The target was a helix-turn-helix domain-containing protein from Enterobacterales.

Target sequence: MEELRIFLNSLSSDEQRMFACECGTSIGYLRKALSKGQVLGASLCVLIERASNGEVTRQQLRPFDWMNIWPELEDTKTLTQPLSGSLIHENQA

Starting nanobody, numbered sequentially like the target: QVQLQESGGGLVQAGGSLRLSCAVSGSLFRFYNMDWYRQAPGKQRELVASLTRFGKTNYADSVKGRFTITRDNAKNTVYLQMNSLKPEDTAVYYCHARRVLNLRLLRFEHYWGQGTQVTVSS

Here is the predicted structure of the unmutated complex.
């Protein structure tokens, strides 16, 4: 969660709002969750990782239980995957 | 509507260098992740290099150490510097822009340039 706060604080206000929109949420929701220490839902954690191109990871967002949700991420191979910018986007051009 | 225009292709001797440019129309350039693809005759189009809006790069193994992708947000332009060119690099090179609108709704934008020919003679 601290990684998300740092990432958002590195963006301009317009960039923060656009990022939240890309994740299908609002900047107000994200800031409230950060303030309250609220655990984000698994789906939103995936969207944040993808919209941030891997700058904020699911493991960082759910440090205590990510293994129970995404056990496939325990493999050291996930640490060597290409950056999210070109190989993990949803669309096929 | 976003338009992409590549330039800088041509004929070059093996070992030579070229710099490709891609001019991107519109005011939203800083929000696009930018890619270069290439397609040789009889081959599938392949990713060559990518550069995220956050500055992260990725390269195909076949071009690592020889090619460099950069961007200039003030000029709405992405570049591909190609050094130590080989005949195997001969292809049409395409600029590609992609942007997430909303991941929850699976809404994306993507645009392709028309391509520029790069020919590397042996």
């Amino acid at each position: 969660m601290e990684e998300l706060r740092i990432f958002l604080n590195s963006l301009s206000s317009d960039e923060q709002r656009m990022f939240a929109c890309e994740c299908g949420t609002s900047i107000g929701y994200l800031r409230k969750a950060l303030s309250k220490g609220q655990v984000l839902g698994a789906s939103l954690c995936v969207l944040i990782e993808r919209a941030s191109n891997g700058e904020v990871t699911r493991q960082q967002l759910r440090p205590f239980d990510w293994m129970n949700i995404w056990p496939e991420l325990e493999d050291t191979k996930t640490l060597t995957q290409p950056l999210s910018g070109s190989l993990i986007h949803e669309n096929q051009a | 509507q976003v338009q992409l225009q590549e330039s800088g292709g041509g004929l070059v001797q093996a070992g030579g260098s070229l710099r490709l440019s891609c001019a991107v129309s519109g005011s939203l350039f800083r929000f696009y992740n930018m890619d270069w693809y290439r397609q040789a005759p009889g081959k599938q189009r392949e990713l060559v290099a990518s550069l995220t809006r956050f500055g992260k790069t990725n390269y195909a193994d076949s071009v690592k150490g020889r090619f460099t992708i950069t961007r200039d947000n003030a000029k709405n332009t992405v570049y591909l510097q190609m050094n130590s060119l080989k005949p195997e690099d001969t292809a049409v090179y395409y600029c590609h822009a992609r942007r997430v609108l909303n991941l929850r709704l699976l809404r994306f934008e993507h645009y392709w340039g028309q391509g520029t020919q790069v020919t590397v003679s042996s």

All structures and binding effects were predicted by computer, and none were measured.

## Trial 1: F54V

For the F54V variant, predicted affinity fell relative to the starting design. In the binder's CDR2, F54 had packed against target F7, L11 and S52; with valine, no reliable pose emerged. Valine is also hydrophobic, but was probably too short to cover this largely nonpolar patch.

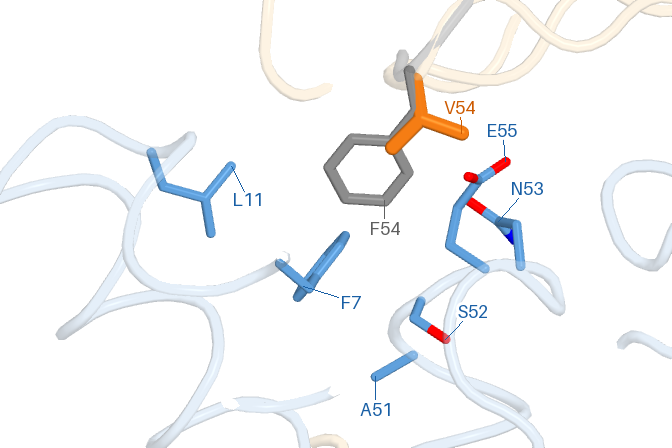
F54V overlaid on the earlier pose near target F7, L11 and S52, with the old side chain gray, the new one orange and target residues blue. In every panel, a dashed line is a polar contact in that particular model; only those that persist from model to model count as bonds in the text.

## Trial 2: F31T

With F31T in CDR1, the binder was predicted to hold the target about as tightly as the current lead. F31 had rested against target E15 and M18, whereas threonine reached only M18. The pose shifted, bringing binder L28 against M18 and giving binder R104 a hydrogen bond to the backbone of target C23, which may have offset the loss. F31 stayed.

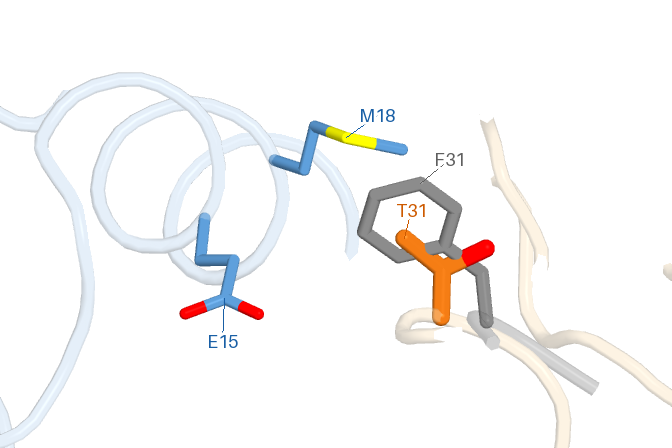
F31T beside target E15 and M18.

## Trial 3: L103P

Judged against the current lead, L103P conferred diminished predicted binding. This CDR3 leucine had made a backbone-to-backbone hydrogen bond with target E22 and packed against target L47, R50 and A51. The variant could not be placed with confidence. Proline lacks an amide hydrogen, constrains the loop and has less reach than leucine, any of which could have mattered.

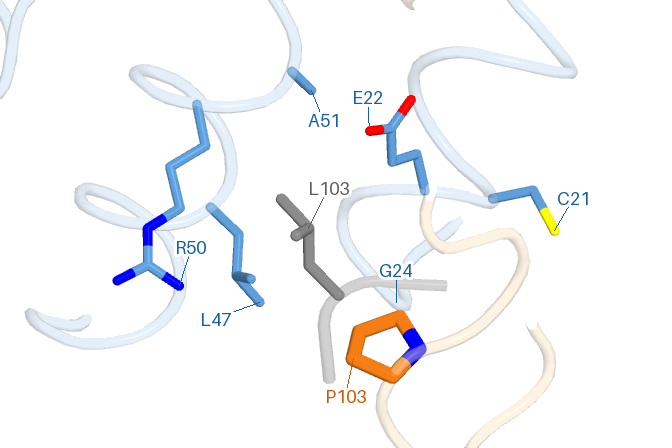
L103P with target E22, L47, R50 and A51.

## Trial 4: S50G

S50G registered as probably neutral for predicted affinity. The CDR2 serine had only grazed target S86, and glycine made no lasting contact, so there was apparently little to lose. The mutation was not kept.

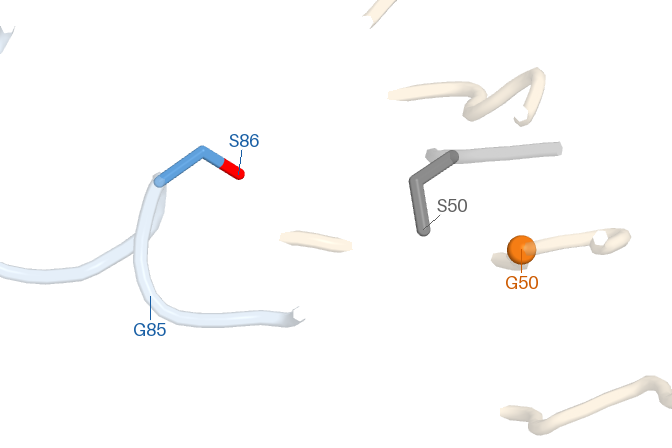
S50G near target G85 and S86.

## Trial 5: N102R

N102R, when placed in the current lead, shifted predicted binding unfavorably. N102 in CDR3 had lightly brushed target C21, E22 and G24, and the arginine variant had no dependable pose. A positive charge near E22 might look attractive, but the long side chain may have crowded the loop or disturbed neighboring binder L103.

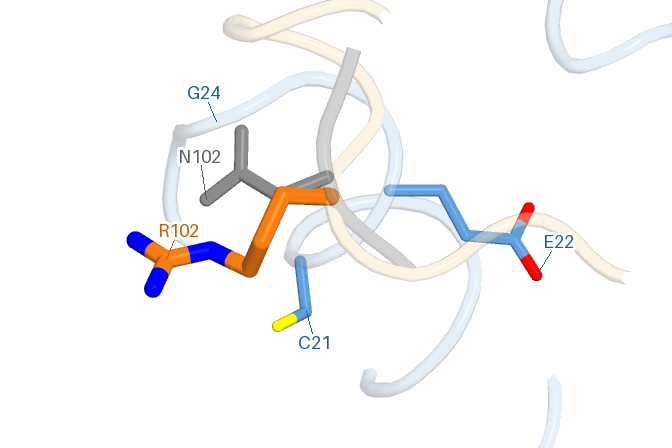
N102R overlaid on the earlier pose beside target C21, E22 and G24.

## Trial 6: V100Y

V100Y was predicted to make the binder more potent at binding the target. The CDR3 valine had packed only against target E22; tyrosine kept that contact and also reached target A51 as the pose shifted. The larger ring plausibly filled space that valine had left open. This variant became the current lead.

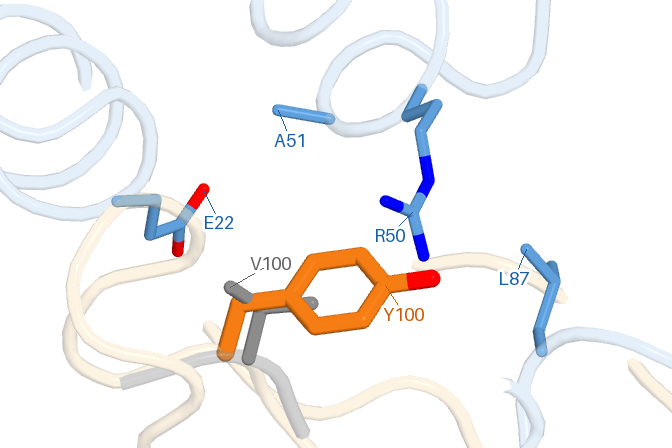
V100Y among target E22, R50, A51 and L87.

## Trial 7: F54Q

For the F54Q variant, predicted affinity dropped sharply below that of the current lead. The phenylalanine had lain against target F7, L11 and S52, and glutamine left no credible pose. Since both a small hydrophobic residue and a longer polar one had fared worse, the patch seemed to call for size and nonpolar character together.

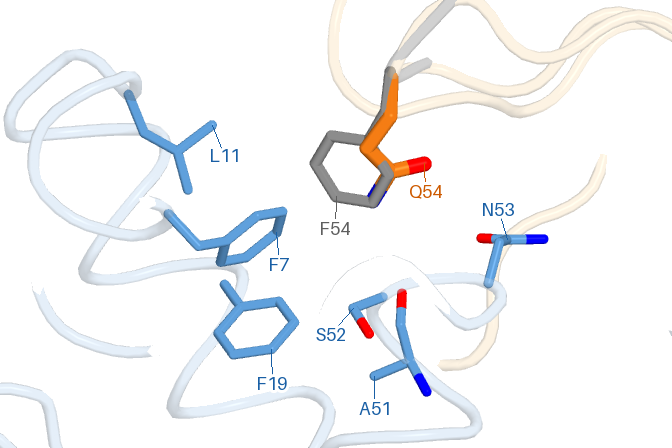
F54Q overlaid on the earlier pose near target F7, L11, F19 and S52.

## Trial 8: H110D

With H110D, the binder was predicted to grip the target more tightly. Neither histidine nor aspartate at this CDR3 position touched the target consistently, so the contacts did not explain the gain. The mutation joined V100Y in the current lead.

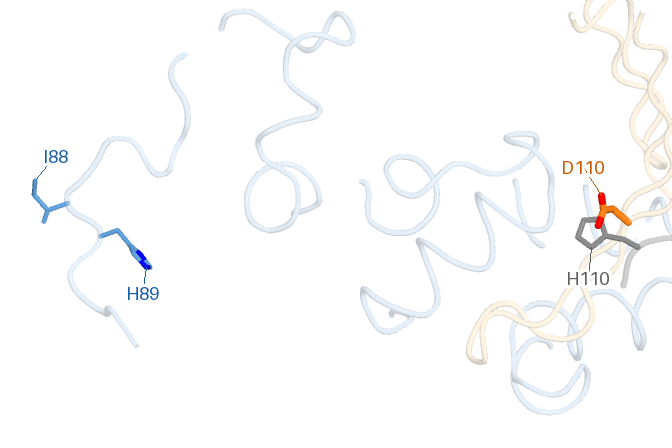
H110D near target I88 and H89.

## Trial 9: N58D

Judged against the current lead, N58D conferred no real change in predicted binding. This CDR2 position had no stable target contact before or after, which may be why the added negative charge mattered little. N58 was retained.

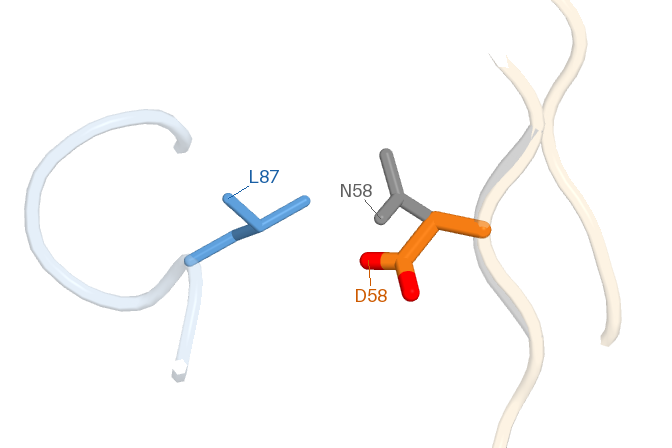
N58D near target L87, with the old binder overlaid on the new pose.

## Trial 10: F31Y

F31Y registered as a predicted affinity gain. Tyrosine packed against target E15 and M18, as phenylalanine had, though the pose shifted. A ring suits methionine, and the added hydroxyl may have suited the polar surroundings of E15, but no new hydrogen bond appeared to support that idea. The mutation was carried forward.

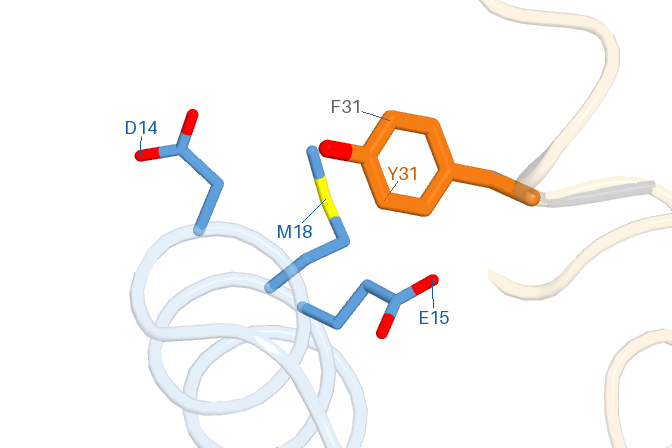
F31Y beside target D14, E15 and M18, with the old binder overlaid on the new pose.

## Trial 11: N58D

N58D, when placed in the updated lead, left predicted binding about where it was. By now binder N58 formed a hydrogen bond to the backbone of target P82, which aspartate reduced to a glancing contact. Aspartate lacks asparagine's side-chain donor, but that bond apparently contributed little. The current lead was unchanged.

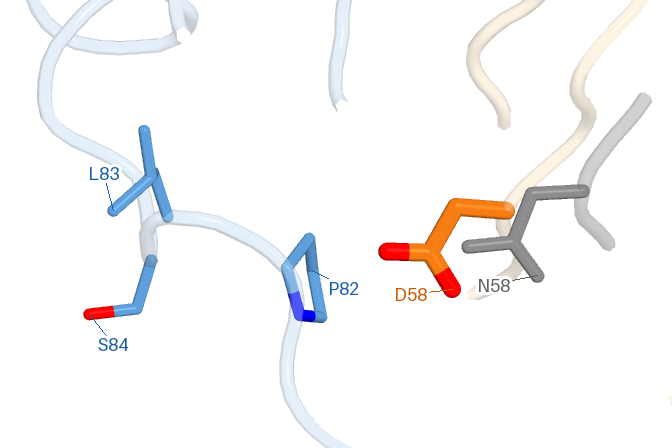
N58D beside target P82, L83 and S84.

## Trial 12: Y100T

Y100T was predicted to make the binder much less potent at binding the target. Tyrosine had packed against target E22 and A51, while threonine retained only E22. The pose shifted, and binder F54 lost its contact with target L11. Threonine is short and branched like the original valine, which suggested that tyrosine's reach mattered and may also have helped seat CDR2. Y100 stayed.

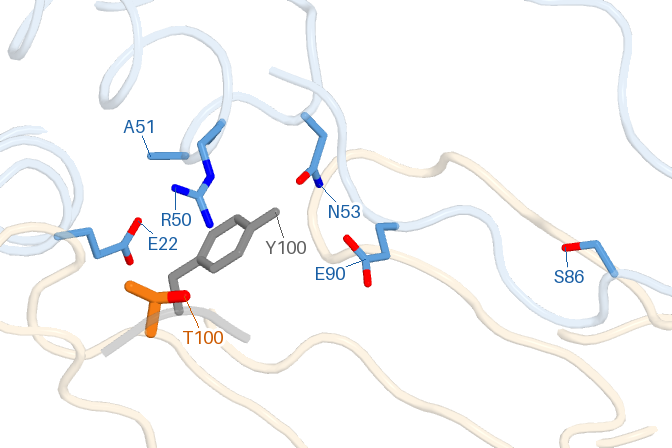
Y100T with target E22, R50, A51 and N53.

## Trial 13: R99T

For the R99T variant, predicted affinity fell steeply, and no trustworthy pose was found. R99 in CDR3 had made only marginal contact with target M18, too little to account for such a loss. The arginine may have supported the loop's shape or complemented the nearby acidic target surface. It was retained.

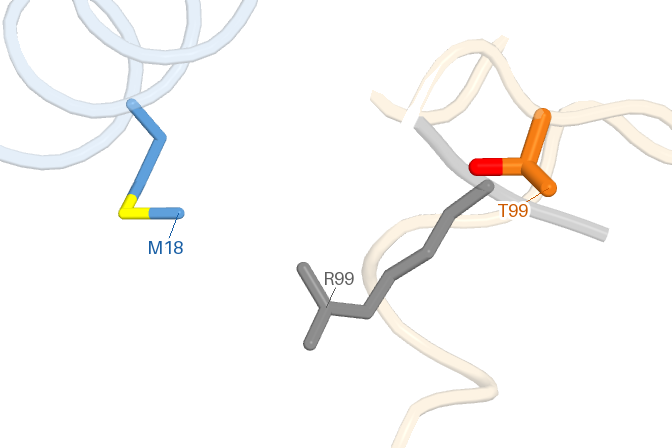
R99T near target M18.

## Trial 14: L106A

With L106A, the binder was predicted to bind about as well as the current lead. The pose moved, but neither leucine nor alanine at this CDR3 position engaged the target steadily, consistent with a side chain outside the interface. The mutation was not adopted.

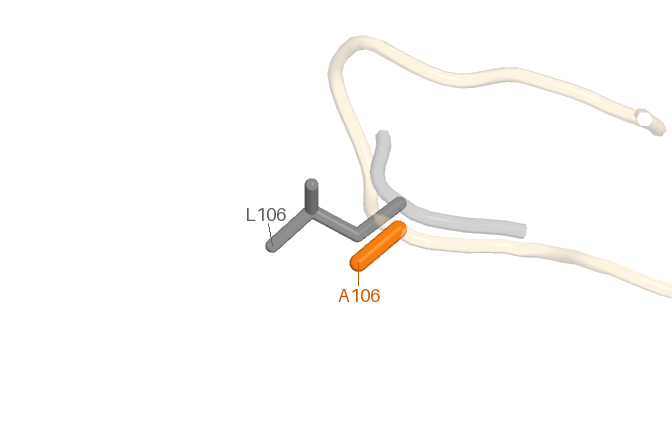
L106A, with the old binder overlaid on the new pose and no target residue close enough to draw.

## Trial 15: N33L

Judged against the current lead, N33L conferred greatly diminished predicted binding. N33 in CDR1 had hydrogen-bonded to target N53, and the leucine variant had no convincing pose. Leucine is similar in size but cannot make that bond, so it probably left a polar target group facing a nonpolar surface. N33 stayed.

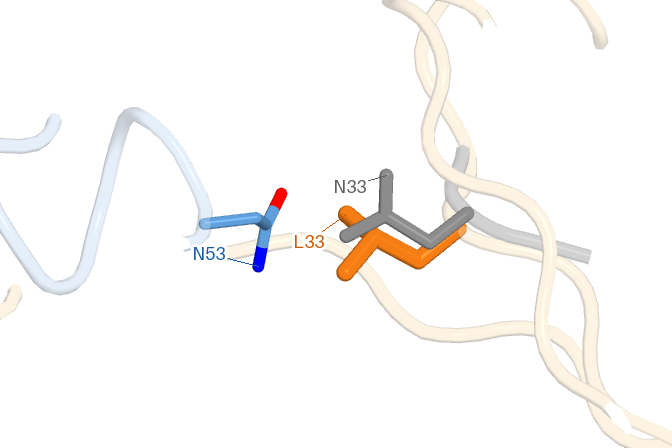
N33L beside target N53.

## Trial 16: R98V

R98V registered as a gain in predicted affinity. At the base of CDR3, arginine had only skimmed target N53. Valine instead packed against target S86, and binder Y100 gained a hydrogen bond to N53. Removing the long, charged side chain may have made room for the target's loop around S86 and freed N53 for tyrosine. This variant became the current lead.

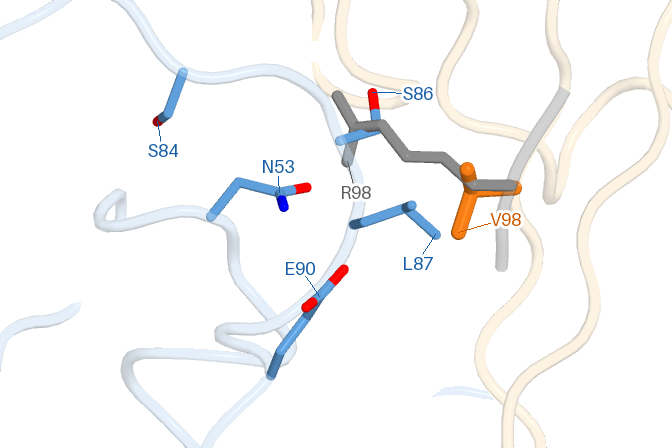
R98V with target N53, S84, S86 and L87.

## Trial 17: L101V

L101V, when placed in the current lead, left predicted binding essentially unchanged. Both side chains at this CDR3 position made only faint contact with target C21 and E22, so shortening leucine seemed to cost little. L101 was kept.

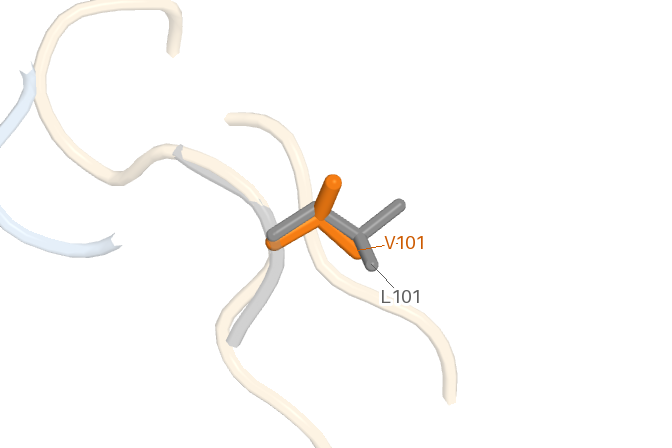
L101V, with no target residue close enough to draw.

## The resulting design

The best design carried F31Y, R98V, V100Y and H110D. It was predicted to bind far better than the starting nanobody, with moderate confidence in the modelled interface.

Final sequence: QVQLQESGGGLVQAGGSLRLSCAVSGSLFRYYNMDWYRQAPGKQRELVASLTRFGKTNYADSVKGRFTITRDNAKNTVYLQMNSLKPEDTAVYYCHAVRYLNLRLLRFEDYWGQGTQVTVSS

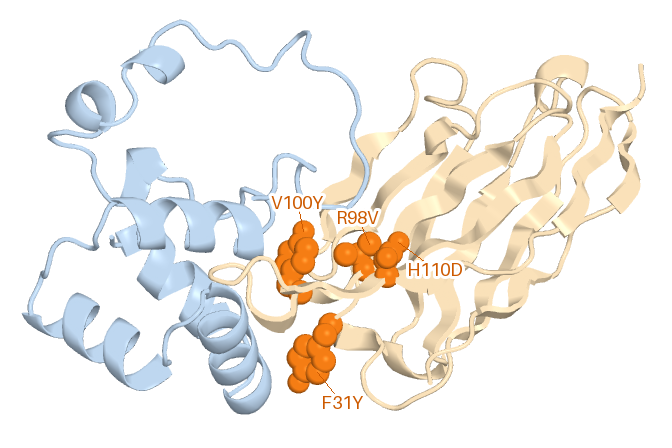
The final complex, with the target pale blue, the binder pale orange and side chains that differ from the start as orange spheres.

## What the target wants from a binder

The predictions favored aromatic residues at binder positions 54 and 100: phenylalanine against target F7, L11 and S52, and tyrosine spanning target E22 and A51. In the final model, Y100 also packed against target I88 and hydrogen-bonded to target N53 and the S86 backbone. Tyrosine did best at binder position 31, against target E15 and M18, although threonine had matched phenylalanine there.

The predictions also favored keeping binder N33 as a polar partner for target N53, and binder L103 for its backbone bond to target E22 and its packing against R50 and A51. Binder R53 formed a salt bridge with E22, and binder R104 bonded to the target G24 backbone, but neither was mutated.

A compact valine was preferred over arginine at binder position 98, beside target S86. That stretch of the target, from L83 to Q92, also met binder D35, L47, N58, F108 and D110 in the final model, although D110's benefit had appeared before it made steady contact.

The changes to avoid, by these predictions, were small or polar replacements for binder F54 and Y100, a nonpolar residue at 33, proline at 103, arginine at 102 and threonine in place of R99. The last two showed that lightly contacting positions could still be sensitive, whereas binder positions 50, 58, 101 and 106 tolerated the substitutions tried.